The target was a DUF6265 domain-containing protein from Sphingosinithalassobacter.

Target sequence: MLRTMLLPIAALALAANQSAAPTIADVAFMAGEWGATDADGWTIEHWSQPAGGTMMGYAMSGDDSVTFREFLRIAPDAEGTLALVVTGVDLTPVAFTLTETAPNRVTFEAPEHDYPQKISYMRDGDVMVATISMADGSNPSTWEYRRR

Starting nanobody binder, numbered sequentially along the chain: EVQLLESGGGLVQPGGSLRLSCAASGRTSRIFSLGWFRQAPGKGREFVATILWNPDYTYYGDSVKGRFTISRDNSKNTAYLQMNSLRAEDTAVYYCAASYSPRQSGTSEDGYDYWGQGTQVTVSS

Predicted starting complex, target first:
């Protein structure tokens, strides 16, 4: 019984992907300040509330001082598709285009980027998991954040 | 901060092999990737190879694919560049670079935060 339901689920997922273009509301679950701490230091990722179809953010990590920082935004690209834009220390942006969304989950992709080619976020209450990988999902690296 | 120390450079004949090392010390626990770049006389820096710390993934510049292999030893915080089938065009100063940036670890030197002082590789007959 449980194994025989795969085909209907796949068909429904495909139909849902075709119904309407995602908006900033579909990624608003990411809003907040998110943190992880271990023996070697801390990581923070912040996302603003949506405003004007846009969410602004940043990521930082370090210990006594900051070792890494990035500016982030989610906004429509030239084709009107939401994109996650990452701007590091060199100020040259890398854009990851939204390819999939679901309740409390979003995937952005840049298949021509060296690594990563895919970035996903999934939220469960006060936990948000960010995963980066190749486009086919191989070579993943994952951060488990807690809401702060 | 992290300090990077390259070693293993030298003079080698065409077709020969050489192994470079990059030892990282200091604030190594948050390194996302180590990479090798090279700069030939009169040229800009060229990407050679990168190894990610987590995940364990490597990628190479087109000019060295199939000839060079990057690897690491996590217990020593060291990355290695095995260079085989060396050509005169491989003559350059080779620089090790470290990145803390998971989303911008790539082929651009601008994605790397810390740099070693370089080691000379000379391929001549």
């Amino acid at each position: 019984m449980l194994r025989t339901m795969l085909l209907p689920i796949a068909a429904l997922a495909l139909a849902a992907n075709q119904s309407a273009a995602p908006t900033i509301a579909d990624v608003a679950f990411m809003a907040g300040e998110w943190g992880a701490t271990d023996a070697d230091g801390w990581t923070i990722e912040h996302w603003s509330q949506p405003a004007g179809g846009t969410m602004m953010g940043y990521a930082m990590s370090g210990d006594d001082s900051v070792t890494f920082r990035e500016f982030l935004r989610i906004a429509p690209d030239a084709e009107g598709t939401l994109a996650l834009v990452v701007t590091g220390v060199d100020l040259t942006p890398v854009a990851f285009t939204l390819t999939e969304t679901a309740p409390n989950r979003v995937t952005f992709e840049a298949p021509e980027h060296d690594y990563p080619q895919k970035i996903s976020y999934m939220r469960d209450g006060d936990v948000m998991v960010a995963t980066i990988s190749m486009a086919d999902g191989s070579n993943p690296s994952t951060w488990e954040y807690r809401r702060r | 901060e992290v300090q990077l120390l390259e070693s293993g450079g030298g003079l080698v004949q065409p077709g020969g092999s050489l192994r470079l090392s990059c030892a990282a010390s200091g604030r190594t626990s948050r390194i996302f990737s180590l990479g090798w770049f090279r700069q030939a006389p009169g040229k800009g820096r060229e990407f050679v190879a990168t190894i990610l710390w987590n995940p364990d993934y490597t990628y190479y510049g087109d000019s060295v694919k199939g000839r060079f292999t990057i690897s690491r030893d996590n217990s020593k915080n060291t990355a290695y560049l095995q260079m085989n089938s060396l050509r005169a065009e491989d003559t350059a100063v080779y620089y090790c670079a470290a990145s803390y940036s998971p989303r911008q670890s790539g082929t651009s030197e601008d994605g790397y935060d810390y740099w070693g002082q370089g080691t000379q590789v000379t391929v001549s007959s």

All structures and binding outcomes here were computed, not measured.

In the first trial, Y57F with Q104N probably made no difference to binding. In the binder's CDR2, Phe57 lay against target Met134 and Asn139 as tyrosine had. In CDR3, Asn104 lost the glutamine's hydrogen bonds to the backbone of target Val86, Gly88 and Thr92, while binder Ser105 gained one to target Tyr115, perhaps compensating. The starting design remained the running best.

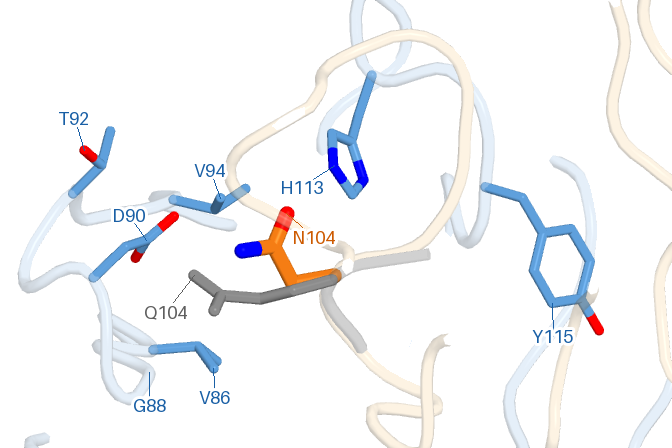
Q104N near target Val86, Gly88 and Thr92, with the old side chain gray, the new one orange and target residues blue. Dashes in these pictures mark polar contacts in a single prediction; only those that persist from model to model count as bonds in the text.

P55L, compared with the running best, produced equivalent predicted binding. This CDR2 leucine kept the proline's contact with target Tyr115 but lost Asn139, apparently at little cost. It was not kept.

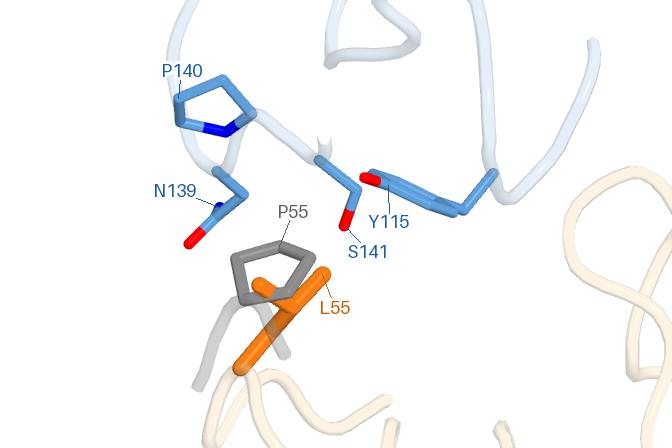
P55L near target Tyr115 and Asn139.

With Y59K and D110Y, the predicted affinity stayed about where it was. In CDR2, binder Tyr59 had rested on target Asp114 and Tyr115, whereas lysine only grazed Asp114. In CDR3, Tyr110 still touched target Asp90, but without the aspartate's like charge. A loss and a gain may have cancelled, and neither replacement was retained.

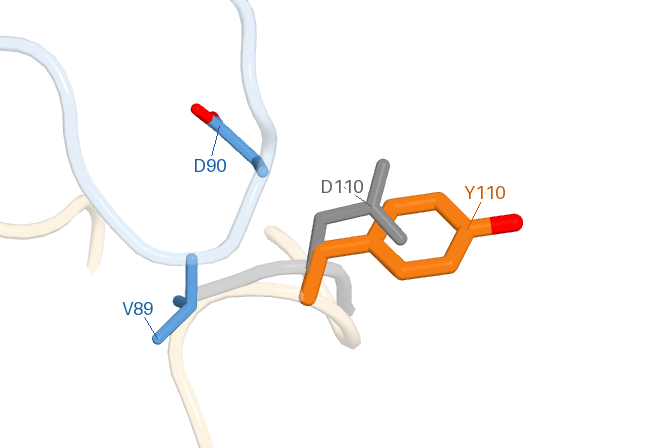
D110Y near target Val89 and Asp90.

D110G improved the predicted affinity. Glycine removed the binder's negative charge beside target Asp90 and left only faint contact there, so relief of repulsion was a plausible cause. Tyrosine had also removed the charge, but its bulk or the accompanying Y59K could have masked a benefit. This design became the running best.

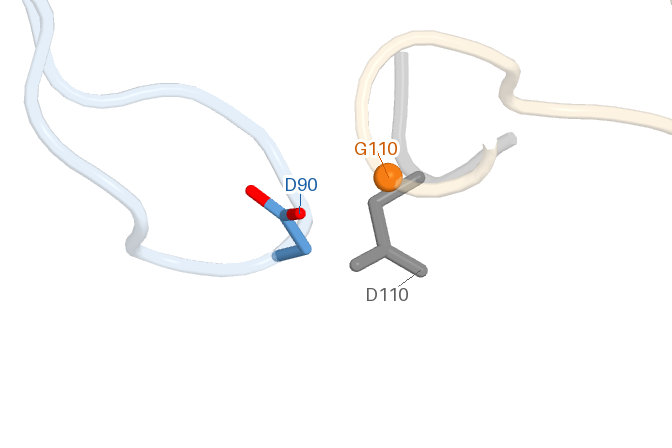
D110G near target Asp90.

Carrying Q104G, the binder was essentially unchanged in predicted binding. In the running best, binder Gln104 simply rested on target Gly88. Glycine gave that up, while neighbouring binder Arg103 gained contact with target Leu72 and Ile132. The glutamine seemed dispensable, though it stayed.

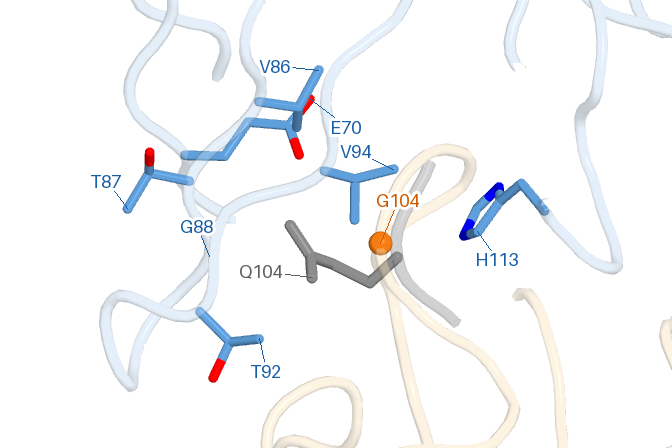
Q104G near target Val86, Gly88 and His113.

In the Y57F variant, the modelled interaction was preserved. Tested alone, phenylalanine covered target Tyr115, Met134 and Asn139 just as tyrosine did, suggesting that the hydroxyl contributed little. The running best stood.

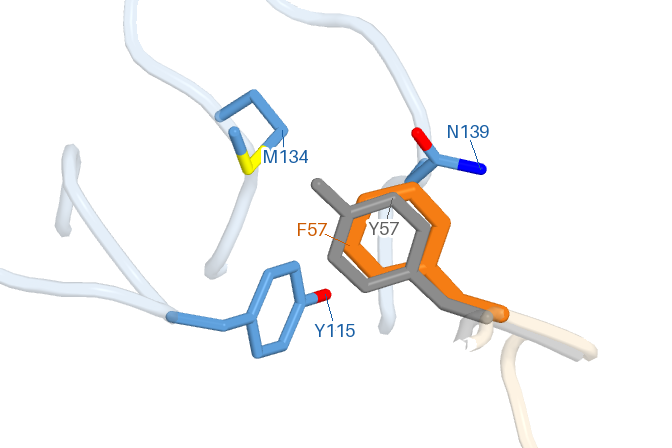
Y57F near target Tyr115, Met134 and Asn139.

Y100F probably made no difference to binding. Either ring at this CDR3 position lay against target Thr67 and Phe68, so this hydroxyl also appeared unnecessary. Elsewhere, binder Phe32 gained contact with target Trp143, while backbone hydrogen bonds to target Asp114 were lost. The replacement was not kept.

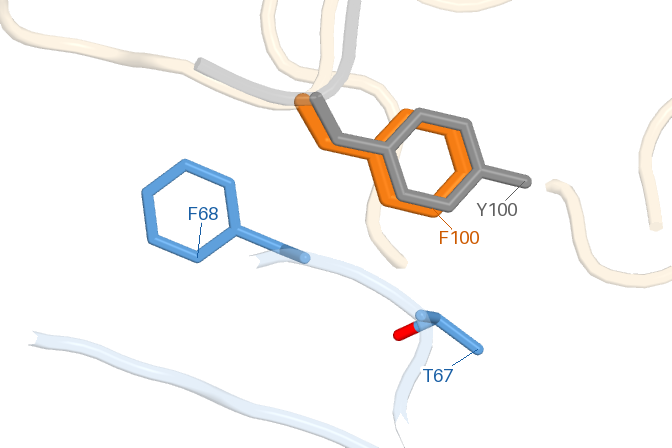
Y100F near target Thr67 and Phe68.

Y57K produced looser predicted binding than the running best. The binder's ring had covered target Tyr115, Met134 and Asn139, but lysine only brushed Asn139. A flexible, charged chain probably suited this largely nonpolar patch poorly, and it was dropped.

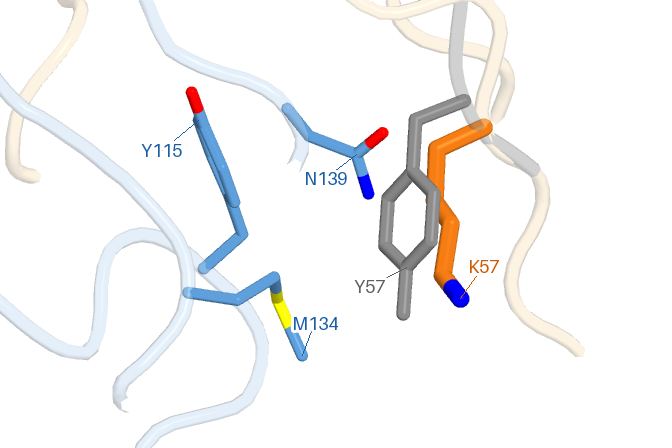
Y57K near target Tyr115, Met134 and Asn139.

With F32S and S101I, the predicted affinity fell sharply. Binder Phe32, in CDR1, had sat against target Tyr115 and Ile132, and binder Ser101, in CDR3, against target Phe68. The variant could not be placed reliably on the target, leaving no new contacts to interpret. Losing the ring or crowding the serine's site could have been responsible, and both replacements were discarded.

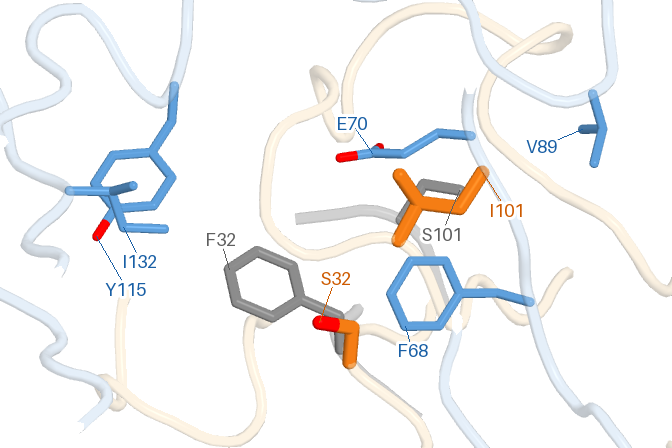
S101I and F32S near target Phe68, Glu70, Tyr115 and Ile132.

R30L with F32L weakened the predicted affinity. Binder Arg30, in CDR1, had formed a salt bridge with target Asp38 and hydrogen bonds to Thr43 and the backbone from Asp40 to Trp42. Leucine could make none of these and merely touched target Asp40 and Gly62. Binder Leu32, meanwhile, lost the ring's hold on target Tyr115 and Ile132. Either loss could have mattered, and the pair was dropped.

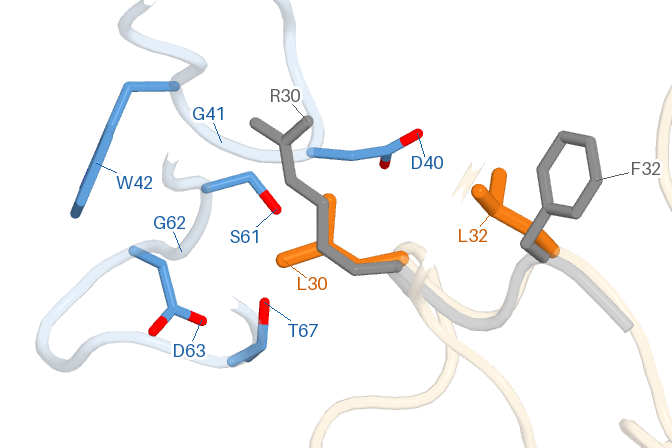
R30L and F32L near target Asp40, Gly41 and Gly62.

Carrying G106A, the binder was about unchanged in predicted binding. This CDR3 position hydrogen-bonded to target Asp114 through its backbone, which alanine did equally well. The added methyl seemed tolerated but was not carried forward.

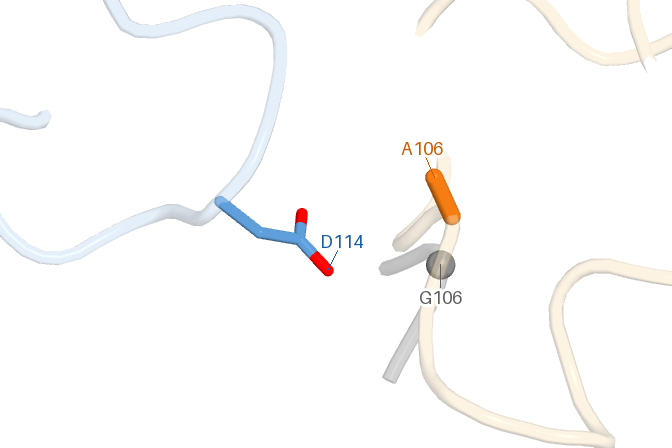
G106A near target Asp114.

In the R103W and D113F variant, the modelled interaction was greatly weakened. In CDR3, binder Arg103 had formed salt bridges with target Glu45 and Glu70, hydrogen-bonded to Tyr121 and lain against Val86 and Ile119. Binder Asp113 had only skimmed target Val89. No dependable bound arrangement emerged for the variant. Tryptophan cannot pair with those acids as arginine does, making it the likelier culprit, though it was not tested alone. Neither replacement was kept.

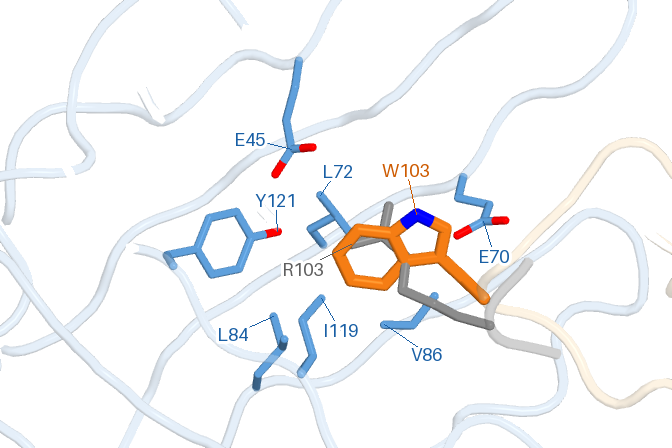
R103W near target Glu45, Glu70, Val86, Ile119 and Tyr121.

D113L probably made no difference to binding. The binder's leucine made fuller contact with target Val89 than aspartate had, but this nonpolar pairing brought no evident gain and was not retained. Its tolerance was consistent with R103W having caused the previous loss.

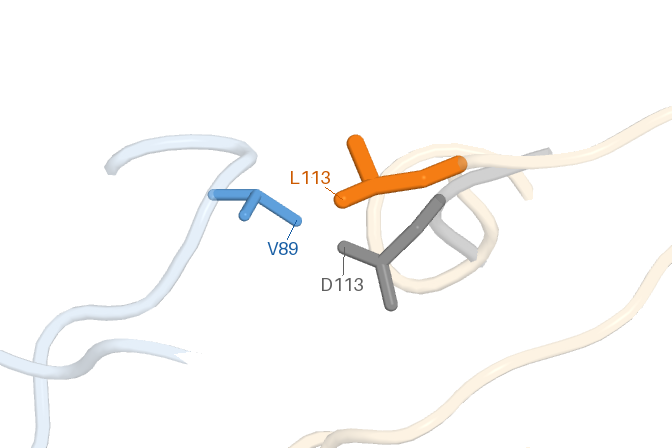
D113L near target Val89.

R30K with Y57S produced predicted binding equivalent to the running best. Binder Lys30 kept the salt bridge to target Asp38 without arginine's hydrogen bonds, hinting that charge was the useful feature. Binder Ser57 traded the ring's contacts for a hydrogen bond to target Asn139, which lysine there had not supplied. Binder Tyr59 also gained contact with target Tyr115, perhaps helping to compensate. The running best was unchanged.

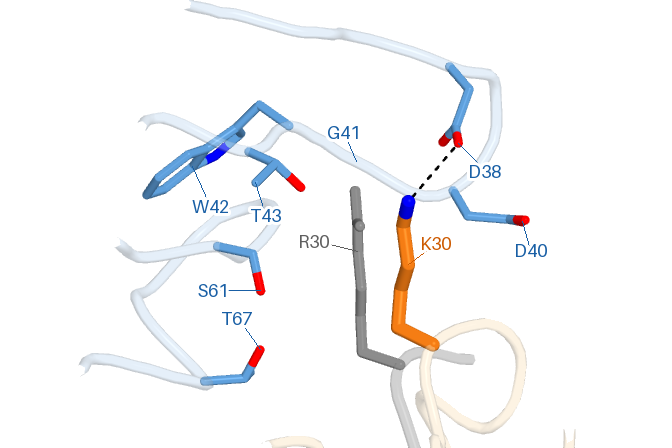
R30K near target Asp38, Asp40 and Thr43.

With L34M, the predicted affinity rose. Neither side chain at this CDR1 position made lasting contact with the target, so the contacts did not explain the gain. Methionine might have altered how the nanobody's core supported its loops. It joined D110G in the running best.

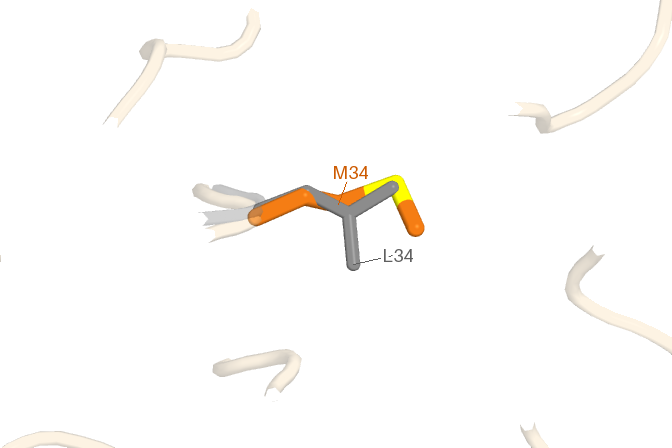
L34M, with no target residue close enough to be drawn.

Q104M weakened the predicted affinity. Binder Gln104 had touched target Gly88, and methionine reached Val86 and Val94 as well, so lost contact at this position was no explanation. Since asparagine and glycine had been tolerated, a long nonpolar chain may have disturbed the loop's fit. It was discarded.

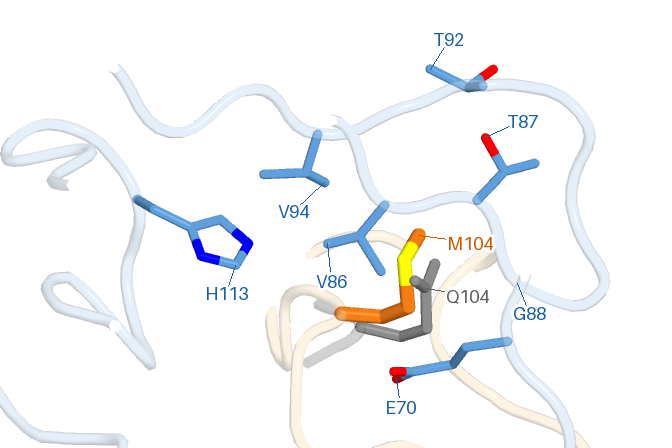
Q104M near target Val86, Gly88 and Val94.

Carrying P55T and S99G, the binder was impaired in predicted binding. Neither binder Pro55 nor Ser99, in CDR3, held a persistent target contact in the running best. Thr55 only grazed target Asn139 and Pro140, and Gly99 stayed clear. The contacts left the result unexplained, although both replacements could have loosened their loops. Neither was kept.

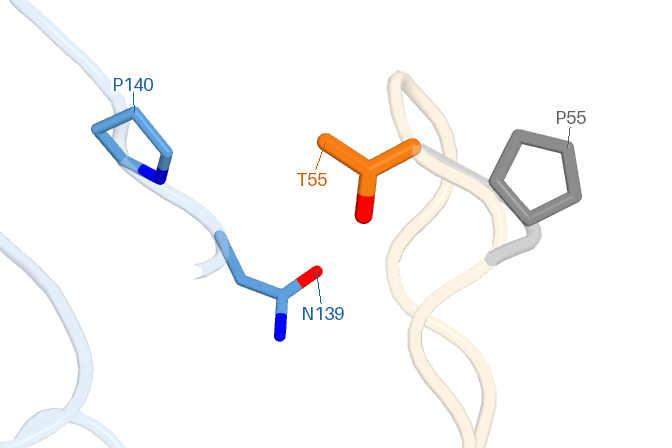
P55T near target Asn139 and Pro140, with the old binder laid onto the new pose.

In the L52V and Y100L variant, the modelled interaction was strengthened. In CDR2, binder Val52 kept the leucine's contact with target Tyr115, while binder Leu100 stayed on target Phe68 but left Thr67. New hydrogen bonds joined binder Ser29 to target Asp40 and binder Ser101 to target Glu70, while those from binder Arg27 to target Ser65 and binder Arg30 to target Thr43 disappeared. The smaller side chains may have let the loops settle differently, but neither could be credited alone. Both were kept.

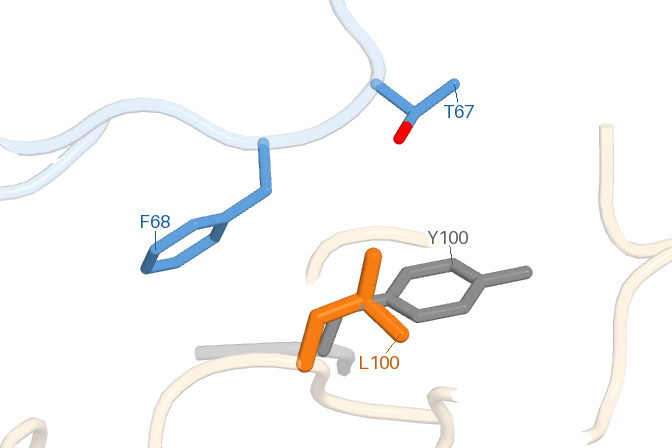
Y100L near target Thr67 and Phe68.

The best design overall carried L34M, L52V, Y100L and D110G. Its predicted binding was far better than the starting design's, with moderate confidence in the modelled interface.

Final binder sequence: EVQLLESGGGLVQPGGSLRLSCAASGRTSRIFSMGWFRQAPGKGREFVATIVWNPDYTYYGDSVKGRFTISRDNSKNTAYLQMNSLRAEDTAVYYCAASLSPRQSGTSEGGYDYWGQGTQVTVSS

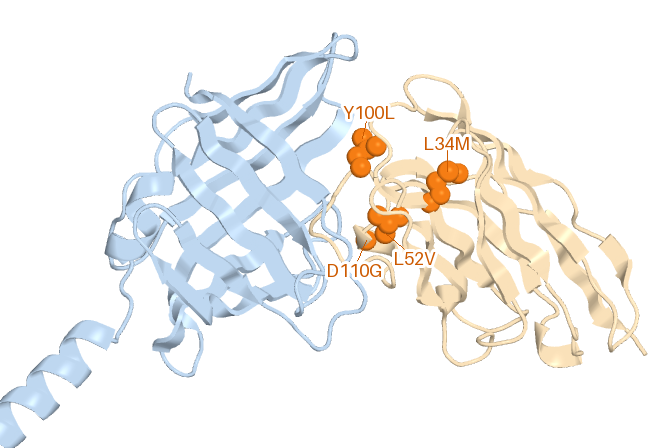
The whole final complex, with the target pale blue, the binder pale orange and side chains that differ from the start as orange spheres.

Against this target, the predictions favored positive charge facing the acidic residues. Binder Arg103 paired with target Glu45 and Glu70, arginine or lysine at binder position 30 with target Asp38, and binder Arg27, never varied, with target Asp63. Beside target Asp90, they favored glycine over aspartate at binder position 110.

They also favored nonpolar cover around target Tyr115, supplied by binder Phe32, Val52, Tyr59 and a ring at position 57, although a hydrogen-bonding serine at 57 was tolerated alongside R30K. Against target Phe68, binder position 100 accepted a ring or leucine, with the small Ser101 beside it. Away from the interface, methionine was preferred at binder position 34.

The binder replacements to avoid, as predicted, were lysine at 57 and methionine at 104. Combinations that removed Phe32, Arg103 or the charge at 30 also fared worse, as did P55T with S99G, though the individual replacements were never isolated.